Side-chain replacements in a minibinder against a TF-B3 domain protein

The target was a TF-B3 domain-containing protein from Saliceae, and the sequence used may represent a single domain of it. Its site consisted of several strands and their neighboring loops, faced by two helices of a 64-residue minibinder.

Target sequence: MEIELVNKKLTTTDIESRLSYPTGNLWPFQMVQGENAISLAARDPTGRVWEFKLYTRTHGRYNKPVFGGGWLKYVREKGLTVNDSIILTMVADAENGVSYNIRVEPNTELAI

Starting binder sequence: NNAENMTPREKRALDRLLRRILRARQEYRRRRREGESDEAIDEALARLIAAFQRFYRELARALQ

Structure prediction before any mutation:
């Protein structure tokens, strides 16, 4: 079973600060005892594991949770730019349990 | 390792729970897409969370 948790085109704020995370896909992480940050390890296509933190509380009028921790390191080392997309997926099966994958889809406007 | 010792019966039970998660997620997404009430959306979300929690519990039991 593979479920897409994030599929978004990166904004300037995503590249410079933190990744906005879609509220509708918090459900895999809401088992934690209400803690403010959840550690998440994701494997990229080269097999490298990246450590992220999902901050589930929002402040003020912002309702979207955010990715931090190793996110900016990931952006720099992958050379991500505005309008590149990232895809984060959750894979769950009986044999391997639950794991996470992250990949980049380059900006399609530059694919020419 | 522990997944390799899992019985066929345990594997089938976990696969059924995975299908329940997918169905609960489809319903949750449908209610959001169609703009149903917050209460109806929260009900679907609670069912999705419960289905996922059950999968984790049964996975932990099967790997024990």
């Amino acid at each position: 079973m593979e479920i897409e948790l994030v599929n978004k085109k990166l904004t300037t704020t995503d590249i410079e600060s933190r990744l906005s995370y879609p509220t509708g896909n918090l459900w895999p992480f809401q088992m934690v005892q209400g803690e403010n940050a959840i550690s998440l390890a994701a494997r990229d296509p080269t097999g490298r594991v990246w450590e992220f933190k999902l901050y589930t509380r929002t402040h003020g009028r912002y309702n979207k949770p955010v990715f931090g921790g190793g996110w900016l390191k990931y952006v720099r080392e992958k050379g991500l730019t505005v309008n590149d997309s990232i895809i984060l997926t959750m894979v769950a099966d009986a044999e391997n349990g639950v794991s996470y994958n992250i990949r980049v889809e380059p900006n399609t406007e530059l694919a020419i | 390792n522990n997944a390799e010792n899992m019985t066929p019966r345990e594997k089938r039970a976990l696969d059924r729970l995975l299908r329940r998660i997918l169905r609960a997620r489809q319903e949750y997404r449908r209610r959001r897409r169609e703009g149903e009430s917050d209460e109806a959306i929260d009900e679907a979300l609670a069912r999705l969370i419960a289905a996922f929690q059950r999968f984790y519990r049964e996975l932990a039991r099967a790997l024990q």

The site combined nonpolar target residues, including M1, I3, W27, M90 and V98, with a loop carrying A94 and the acidic E95. All structures and effects on binding described here were computed, not measured. Each variant was made from the best design so far and compared with it, and only improvements were carried forward.

The first variant, pairing L22I in helix 1 with L48Y in helix 2, was predicted to destabilize the complex. Binder L22 had packed against target M1 and I3, and binder L48 against target W27. The variant could not be placed reliably, so its contacts were unknown. Either the altered branching of isoleucine or the bulk of tyrosine could have disturbed the fit.

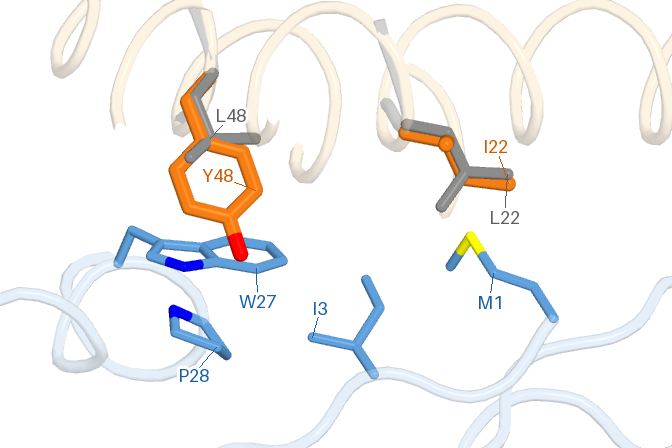
L22I and L48Y are overlaid on the earlier pose near target M1, I3, W27 and P28, with old side chains gray, new ones orange and target residues blue. The close-ups each come from a single predicted structure, whose polar contacts are dashed; some don't hold up in repeat predictions, and the text doesn't count them.

The replacement K11Y, in helix 1, was also predicted to destabilize the complex. The lysine had lain against target E95 and formed a salt bridge with it. No dependable arrangement emerged for the variant, but tyrosine lacks a positive charge, so loss of the ion pair was a plausible cause.

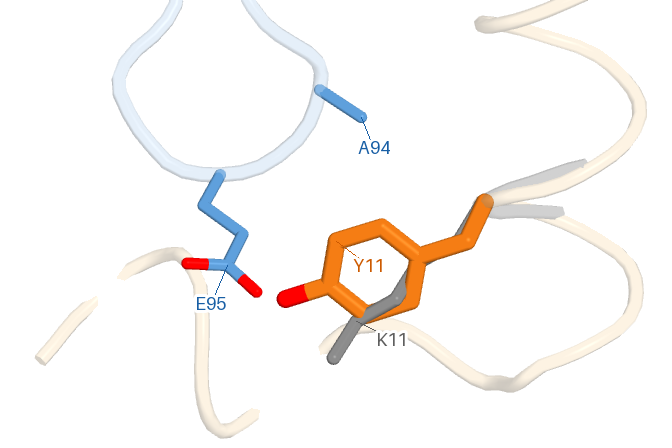
K11Y is superimposed on the earlier pose beside target A94 and E95.

With Q53W in helix 2, the prediction was a less stable complex. The glutamine had rested against target M31. Although tryptophan often packs well with methionine, its large rigid ring may not have fitted here; the modelled binding mode was too uncertain to tell.

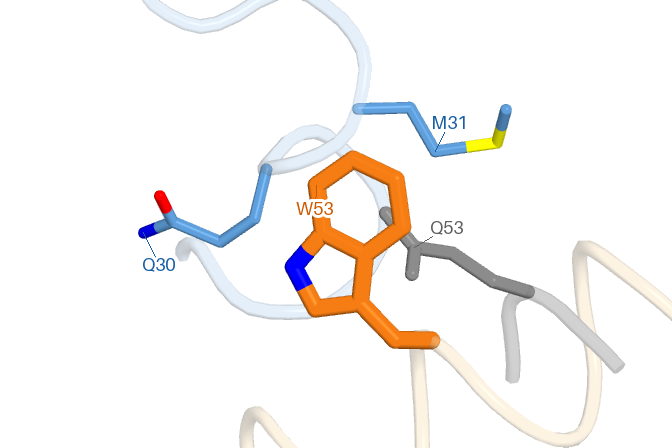
Q53W is shown with target Q30 and M31.

Introducing L45F into helix 2 was predicted to destabilize the complex. The leucine had only grazed target W27 and Q30. A larger ring might have crowded this margin or disturbed the binder's own packing, but such light contacts, with no reliable placement for the variant, did not explain the result.

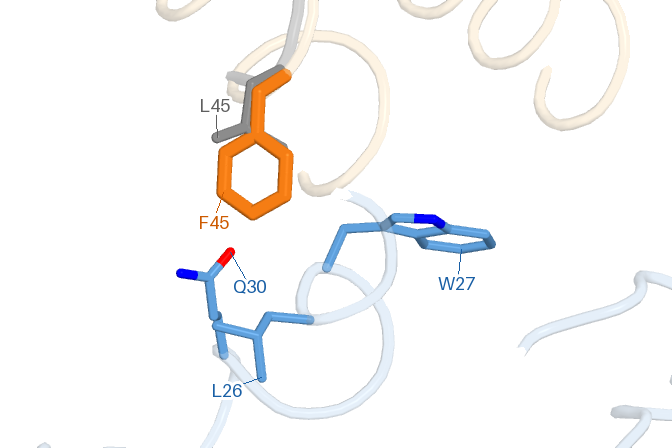
L45F is laid onto the earlier pose near target L26, W27 and Q30.

The helix 2 replacement I49D lowered the predicted stability of the complex. Isoleucine had packed against target W27 and Q30, whereas the position of the aspartate could not be established. A carboxylate is costly to remove from water and probably made a poor substitute for a hydrocarbon beside the tryptophan ring.

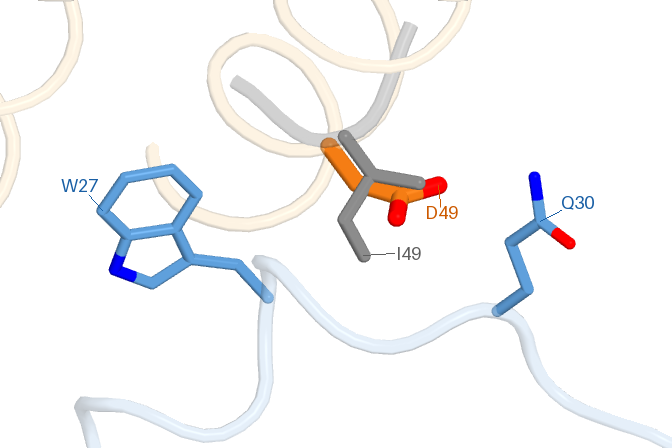
I49D appears beside target W27 and Q30.

Y56F, farther along helix 2, was predicted to destabilize the complex. The tyrosine had contacted target M31 and V98, and the variant had no well-defined binding mode. Phenylalanine keeps the ring and lacks only the hydroxyl, which had no identified hydrogen bond to the target. The contacts therefore left the result unexplained, although a polar tip may have suited this position.

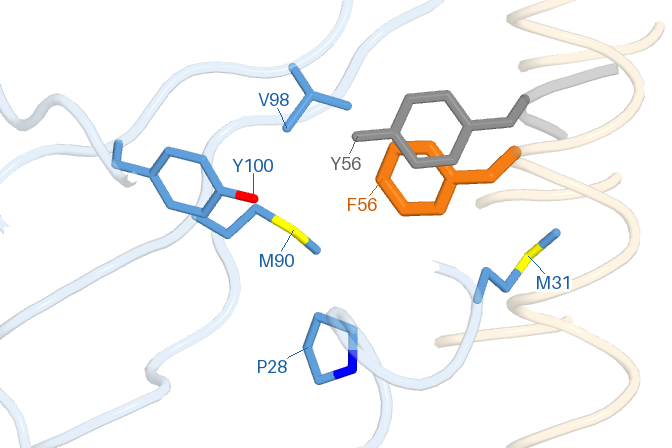
Y56F is shown among target P28, M31, M90, V98 and Y100.

M6K, in the loop before helix 1, was predicted to stabilize the complex. Methionine had packed against target A94; lysine kept that contact and added a hydrogen bond to the A94 backbone. Its hydrocarbon stem and terminal amino group seemed suited to a loop offering both a methyl group and a backbone carbonyl. This variant became the best design so far.

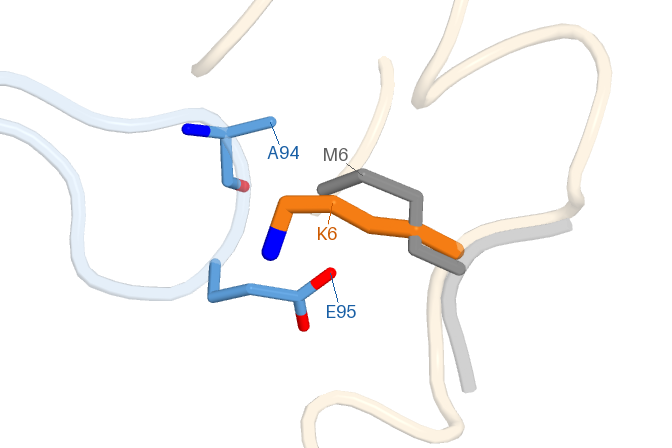
M6K is shown next to target A94 and E95.

Combining K6V in the loop with L18Y in helix 1 was predicted to destabilize the complex severely. Binder K6 had hydrogen-bonded to target A94, while binder L18 had nestled against target M1, A92 and D93. The new contacts could not be assigned. Valine has no side-chain donor, and tyrosine may have been too large, but the two effects could not be separated.

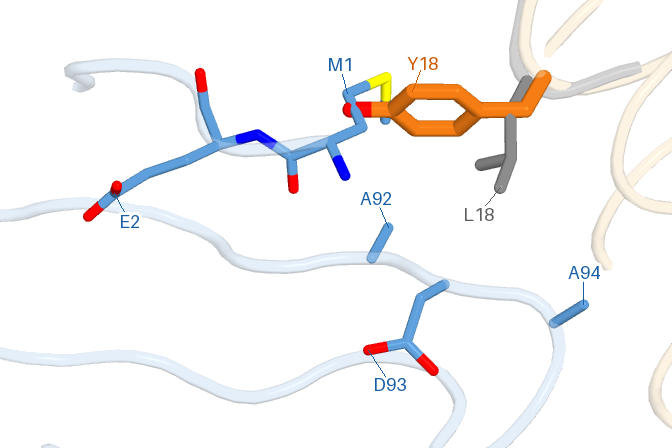
L18Y is overlaid on the earlier pose among target M1, E2, A92, D93 and A94.

Shortening a helix 2 side chain by I49V left the predicted stability essentially unchanged. Valine still packed against target W27 but lost the contact with Q30. Read alongside I49D, this suggested that a nonpolar contact with W27 mattered more than reaching Q30. The best design so far retained I49.

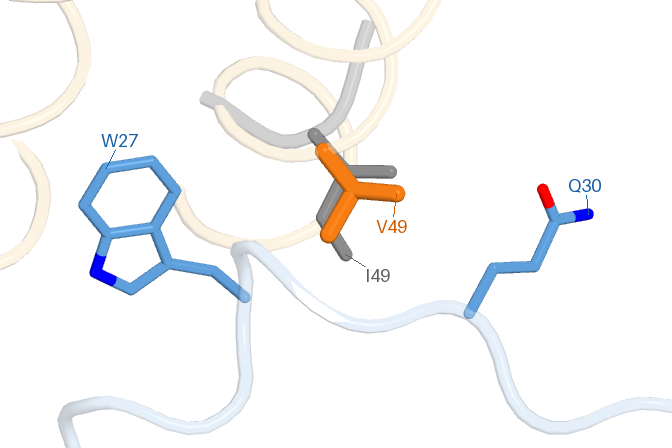
I49V is drawn with target W27 and Q30.

For L18F in helix 1, a large destabilization was predicted. Leucine had fitted against target M1, A92 and D93, and the phenylalanine variant found no convincing orientation. Because both residues are hydrophobic, shape was the likelier difficulty. Too little room for a broad, flat ring would also be consistent with the earlier variant containing L18Y.

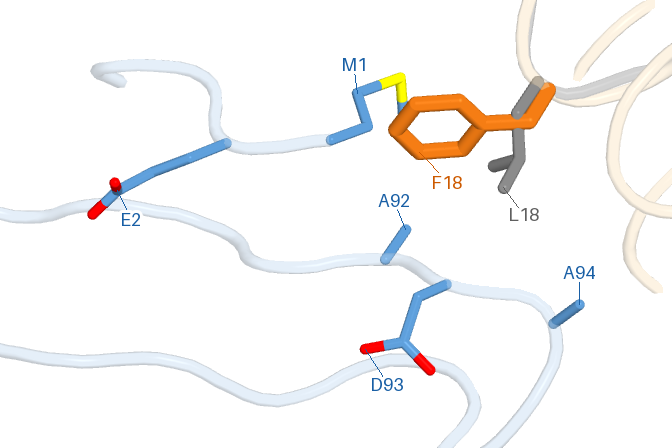
L18F is superimposed on the earlier pose near target M1, E2, A92, D93 and A94.

Y28N, also in helix 1, was predicted to make the complex much less stable. The tyrosine had lain against target G24. Glycine leaves the backbone accessible to a flat ring, and the shorter asparagine may have been unable to cover that surface, although its actual placement remained uncertain.

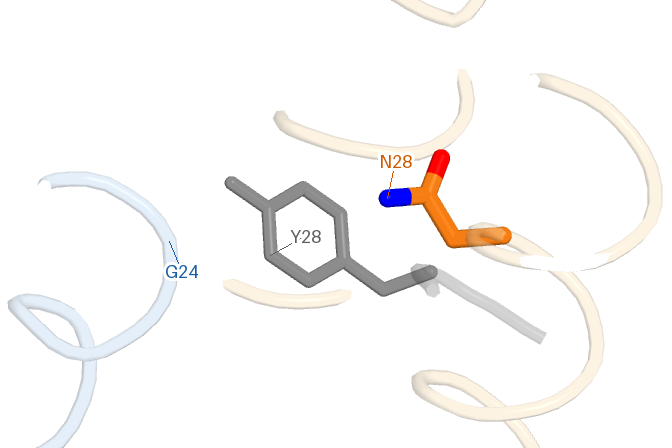
Y28N is laid onto the earlier pose opposite target G24.

A variant carrying R25K in helix 1 and L59K in helix 2 was predicted to destabilize the complex strongly. Binder R25 had packed against target I3 and W27, and binder L59 against target G97. Neither lysine could be located with confidence. Losing the flat guanidinium group, placing a charge against G97, or both could have been responsible.

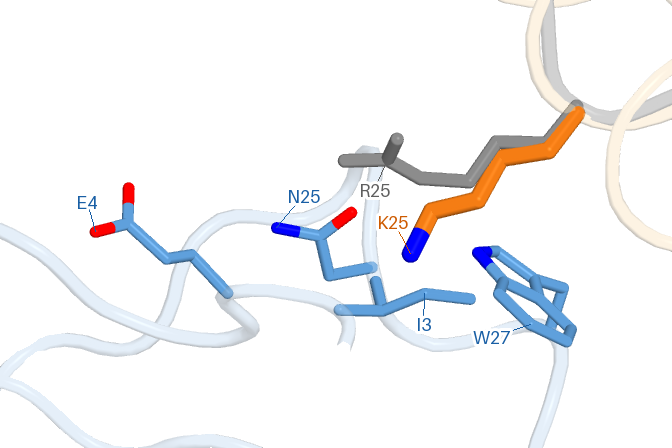
R25K is overlaid on the earlier pose with target I3, E4, N25 and W27.

When R25K was paired instead with F55R in helix 2, the predicted destabilization was again large. Besides altering the contact with target I3 and W27, this variant put a charged group where binder F55 had packed against target A92. It yielded no trustworthy geometry. R25K was common to both pairs but was never examined alone, so the loss could not be assigned to it.

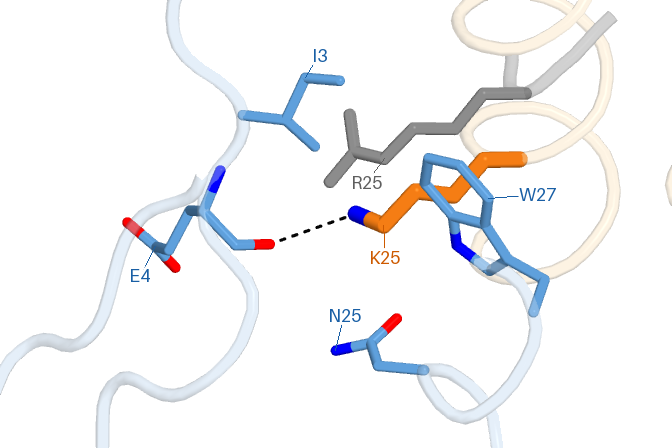
R25K is shown near target I3, E4, N25 and W27.

K11L in helix 1 was predicted to destabilize the complex greatly. The lysine had both packed against target E95 and paired with its charge, while the leucine variant could not be positioned reliably. Two uncharged replacements had now fared poorly here, supporting the inference that the salt bridge mattered in these designs.

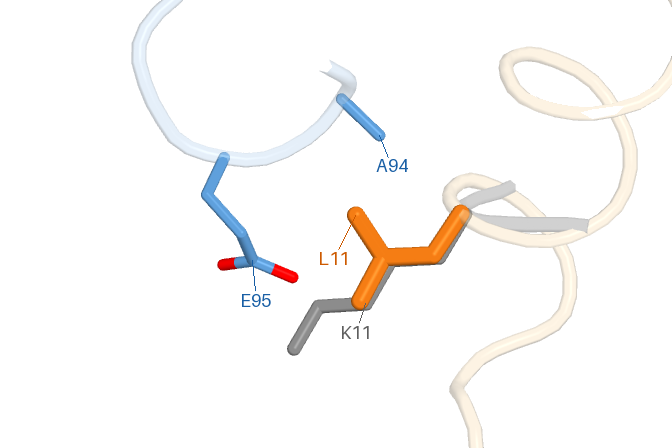
K11L is superimposed on the earlier pose beside target A94 and E95.

The replacement L59H in helix 2 was predicted to stabilize the complex. Histidine preserved the packing that leucine had made against target G97 and added hydrogen bonds to the backbone of target A94, E95 and G97. Binder F55 also gained contacts with target D93 and G97. A compact polar ring apparently satisfied backbone groups that leucine could not. L59H was carried forward with M6K.

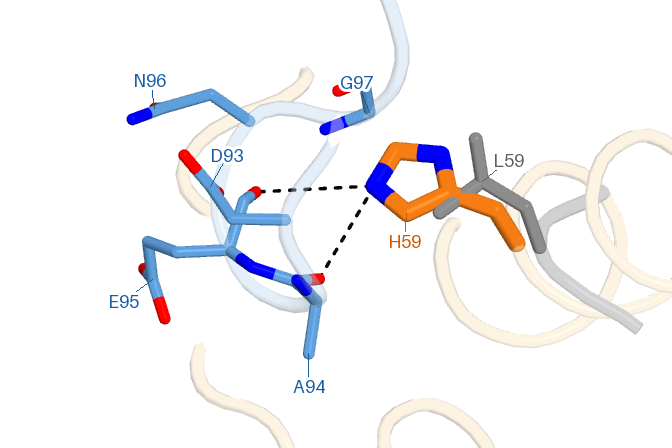
L59H is shown with target D93, A94, E95, N96 and G97.

Together, K6R in the loop and F52L in helix 2 sharply reduced the predicted stability of the complex. By this stage binder K6 only packed against target A94, whereas binder F52 spanned target W27, P28, M31, M90 and V98. The variant's own contacts were unresolved. Shrinking so central a hydrophobic residue seemed the likelier cause, but a contribution from K6R could not be excluded.

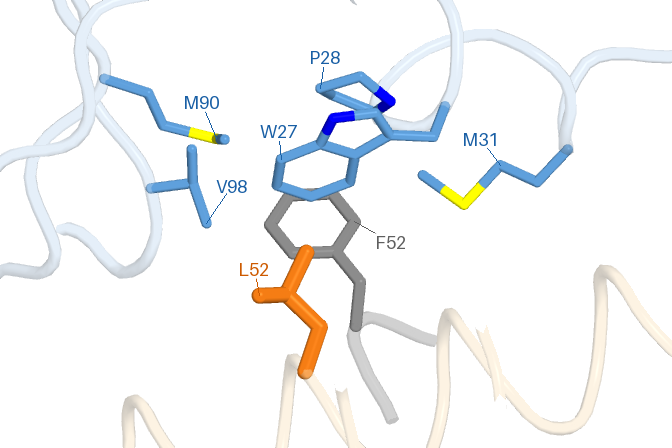
F52L appears among target W27, P28, M31, M90 and V98.

R25H and R29E, both in helix 1, were jointly predicted to stabilize the complex. Binder R25 had by then packed only against target I3, and histidine reached both I3 and W27. Binder R29 had made no persistent contact, and glutamate just brushed target N25. Elsewhere, binder Y28 gained a hydrogen bond to the backbone of target G24, while binder I21 lost its contact with W27. The histidine ring may have fitted better, or the reduced positive charge may have helped the helix settle. Neither replacement was isolated, and both were kept.

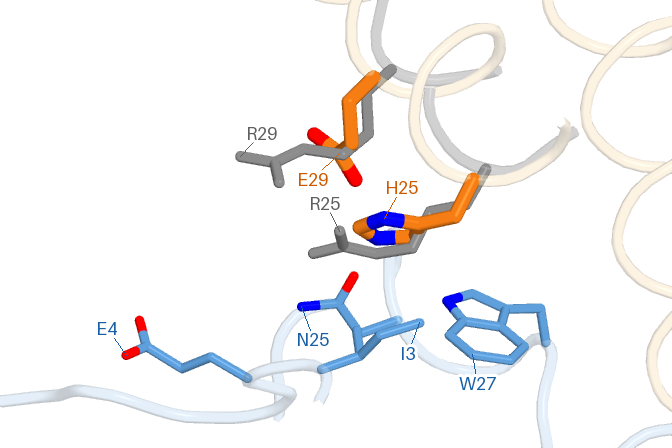
R25H and R29E are drawn with target I3, E4, N25 and W27.

With Y56K in helix 2, the complex was predicted to become more stable. The tyrosine now made only marginal contact with target V98, and lysine lightly touched P28 and V98, so the contacts did not account for the gain. A flexible, charged residue may have suited a position at the edge of the interface, a reading compatible with the poor result for the less polar Y56F. The replacement was retained.

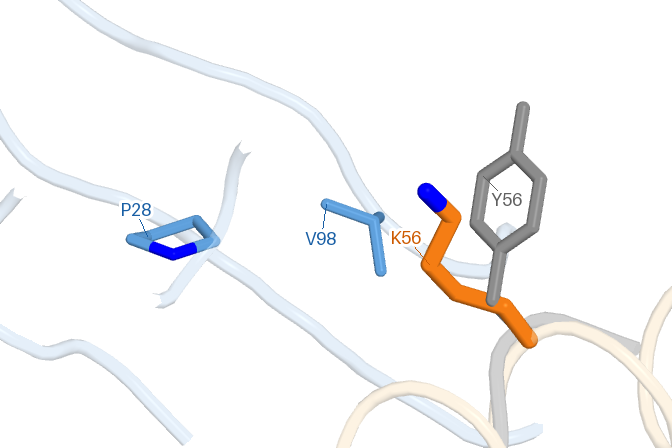
Y56K is shown beside target P28 and V98.

The best design overall thus carried M6K, R25H, R29E, Y56K and L59H. Its complex was predicted to be far more stable than that of the starting design, and its interface was modelled with confidence.

Final binder sequence: NNAENKTPREKRALDRLLRRILRAHQEYERRRREGESDEAIDEALARLIAAFQRFKREHARALQ

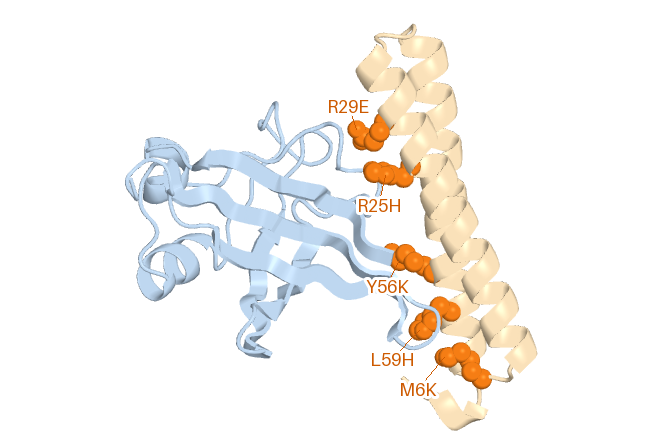
The whole final complex is shown with the target pale blue, the binder pale orange and side chains that differ from the start as orange spheres.

Against this target, the predictions favored a hydrophobic center flanked by polar contacts to the target backbone. At the center, the aromatic binder residue F52 covered target W27, P28, M90 and V98. Binder L48 and I49 added aliphatic packing against W27, with valine tolerated at 49, and binder F55 lay against target G97 and V98. On helix 1, binder L14, L18 and I21 covered target A94, A92 with D93, and M1, respectively.

Around this center, the predictions favored histidine at binder position 59 to bond with the backbone of target A94, E95 and G97, tyrosine at 28 to reach target G24, and lysine at 6 beside target A94. They also favored H25 together with E29, and lysine at the peripheral position 56. Lysine was preferred to uncharged residues at 11, although its salt bridge was not among the final contacts. The changes to avoid, according to single replacements, were larger aromatic rings at 18, 45 and 53, aspartate at 49, asparagine at 28 and phenylalanine at 56. Tyrosine at 48, leucine at 52, arginine at 55 and lysine at 25 or 59 were suspect, but were examined only in pairs.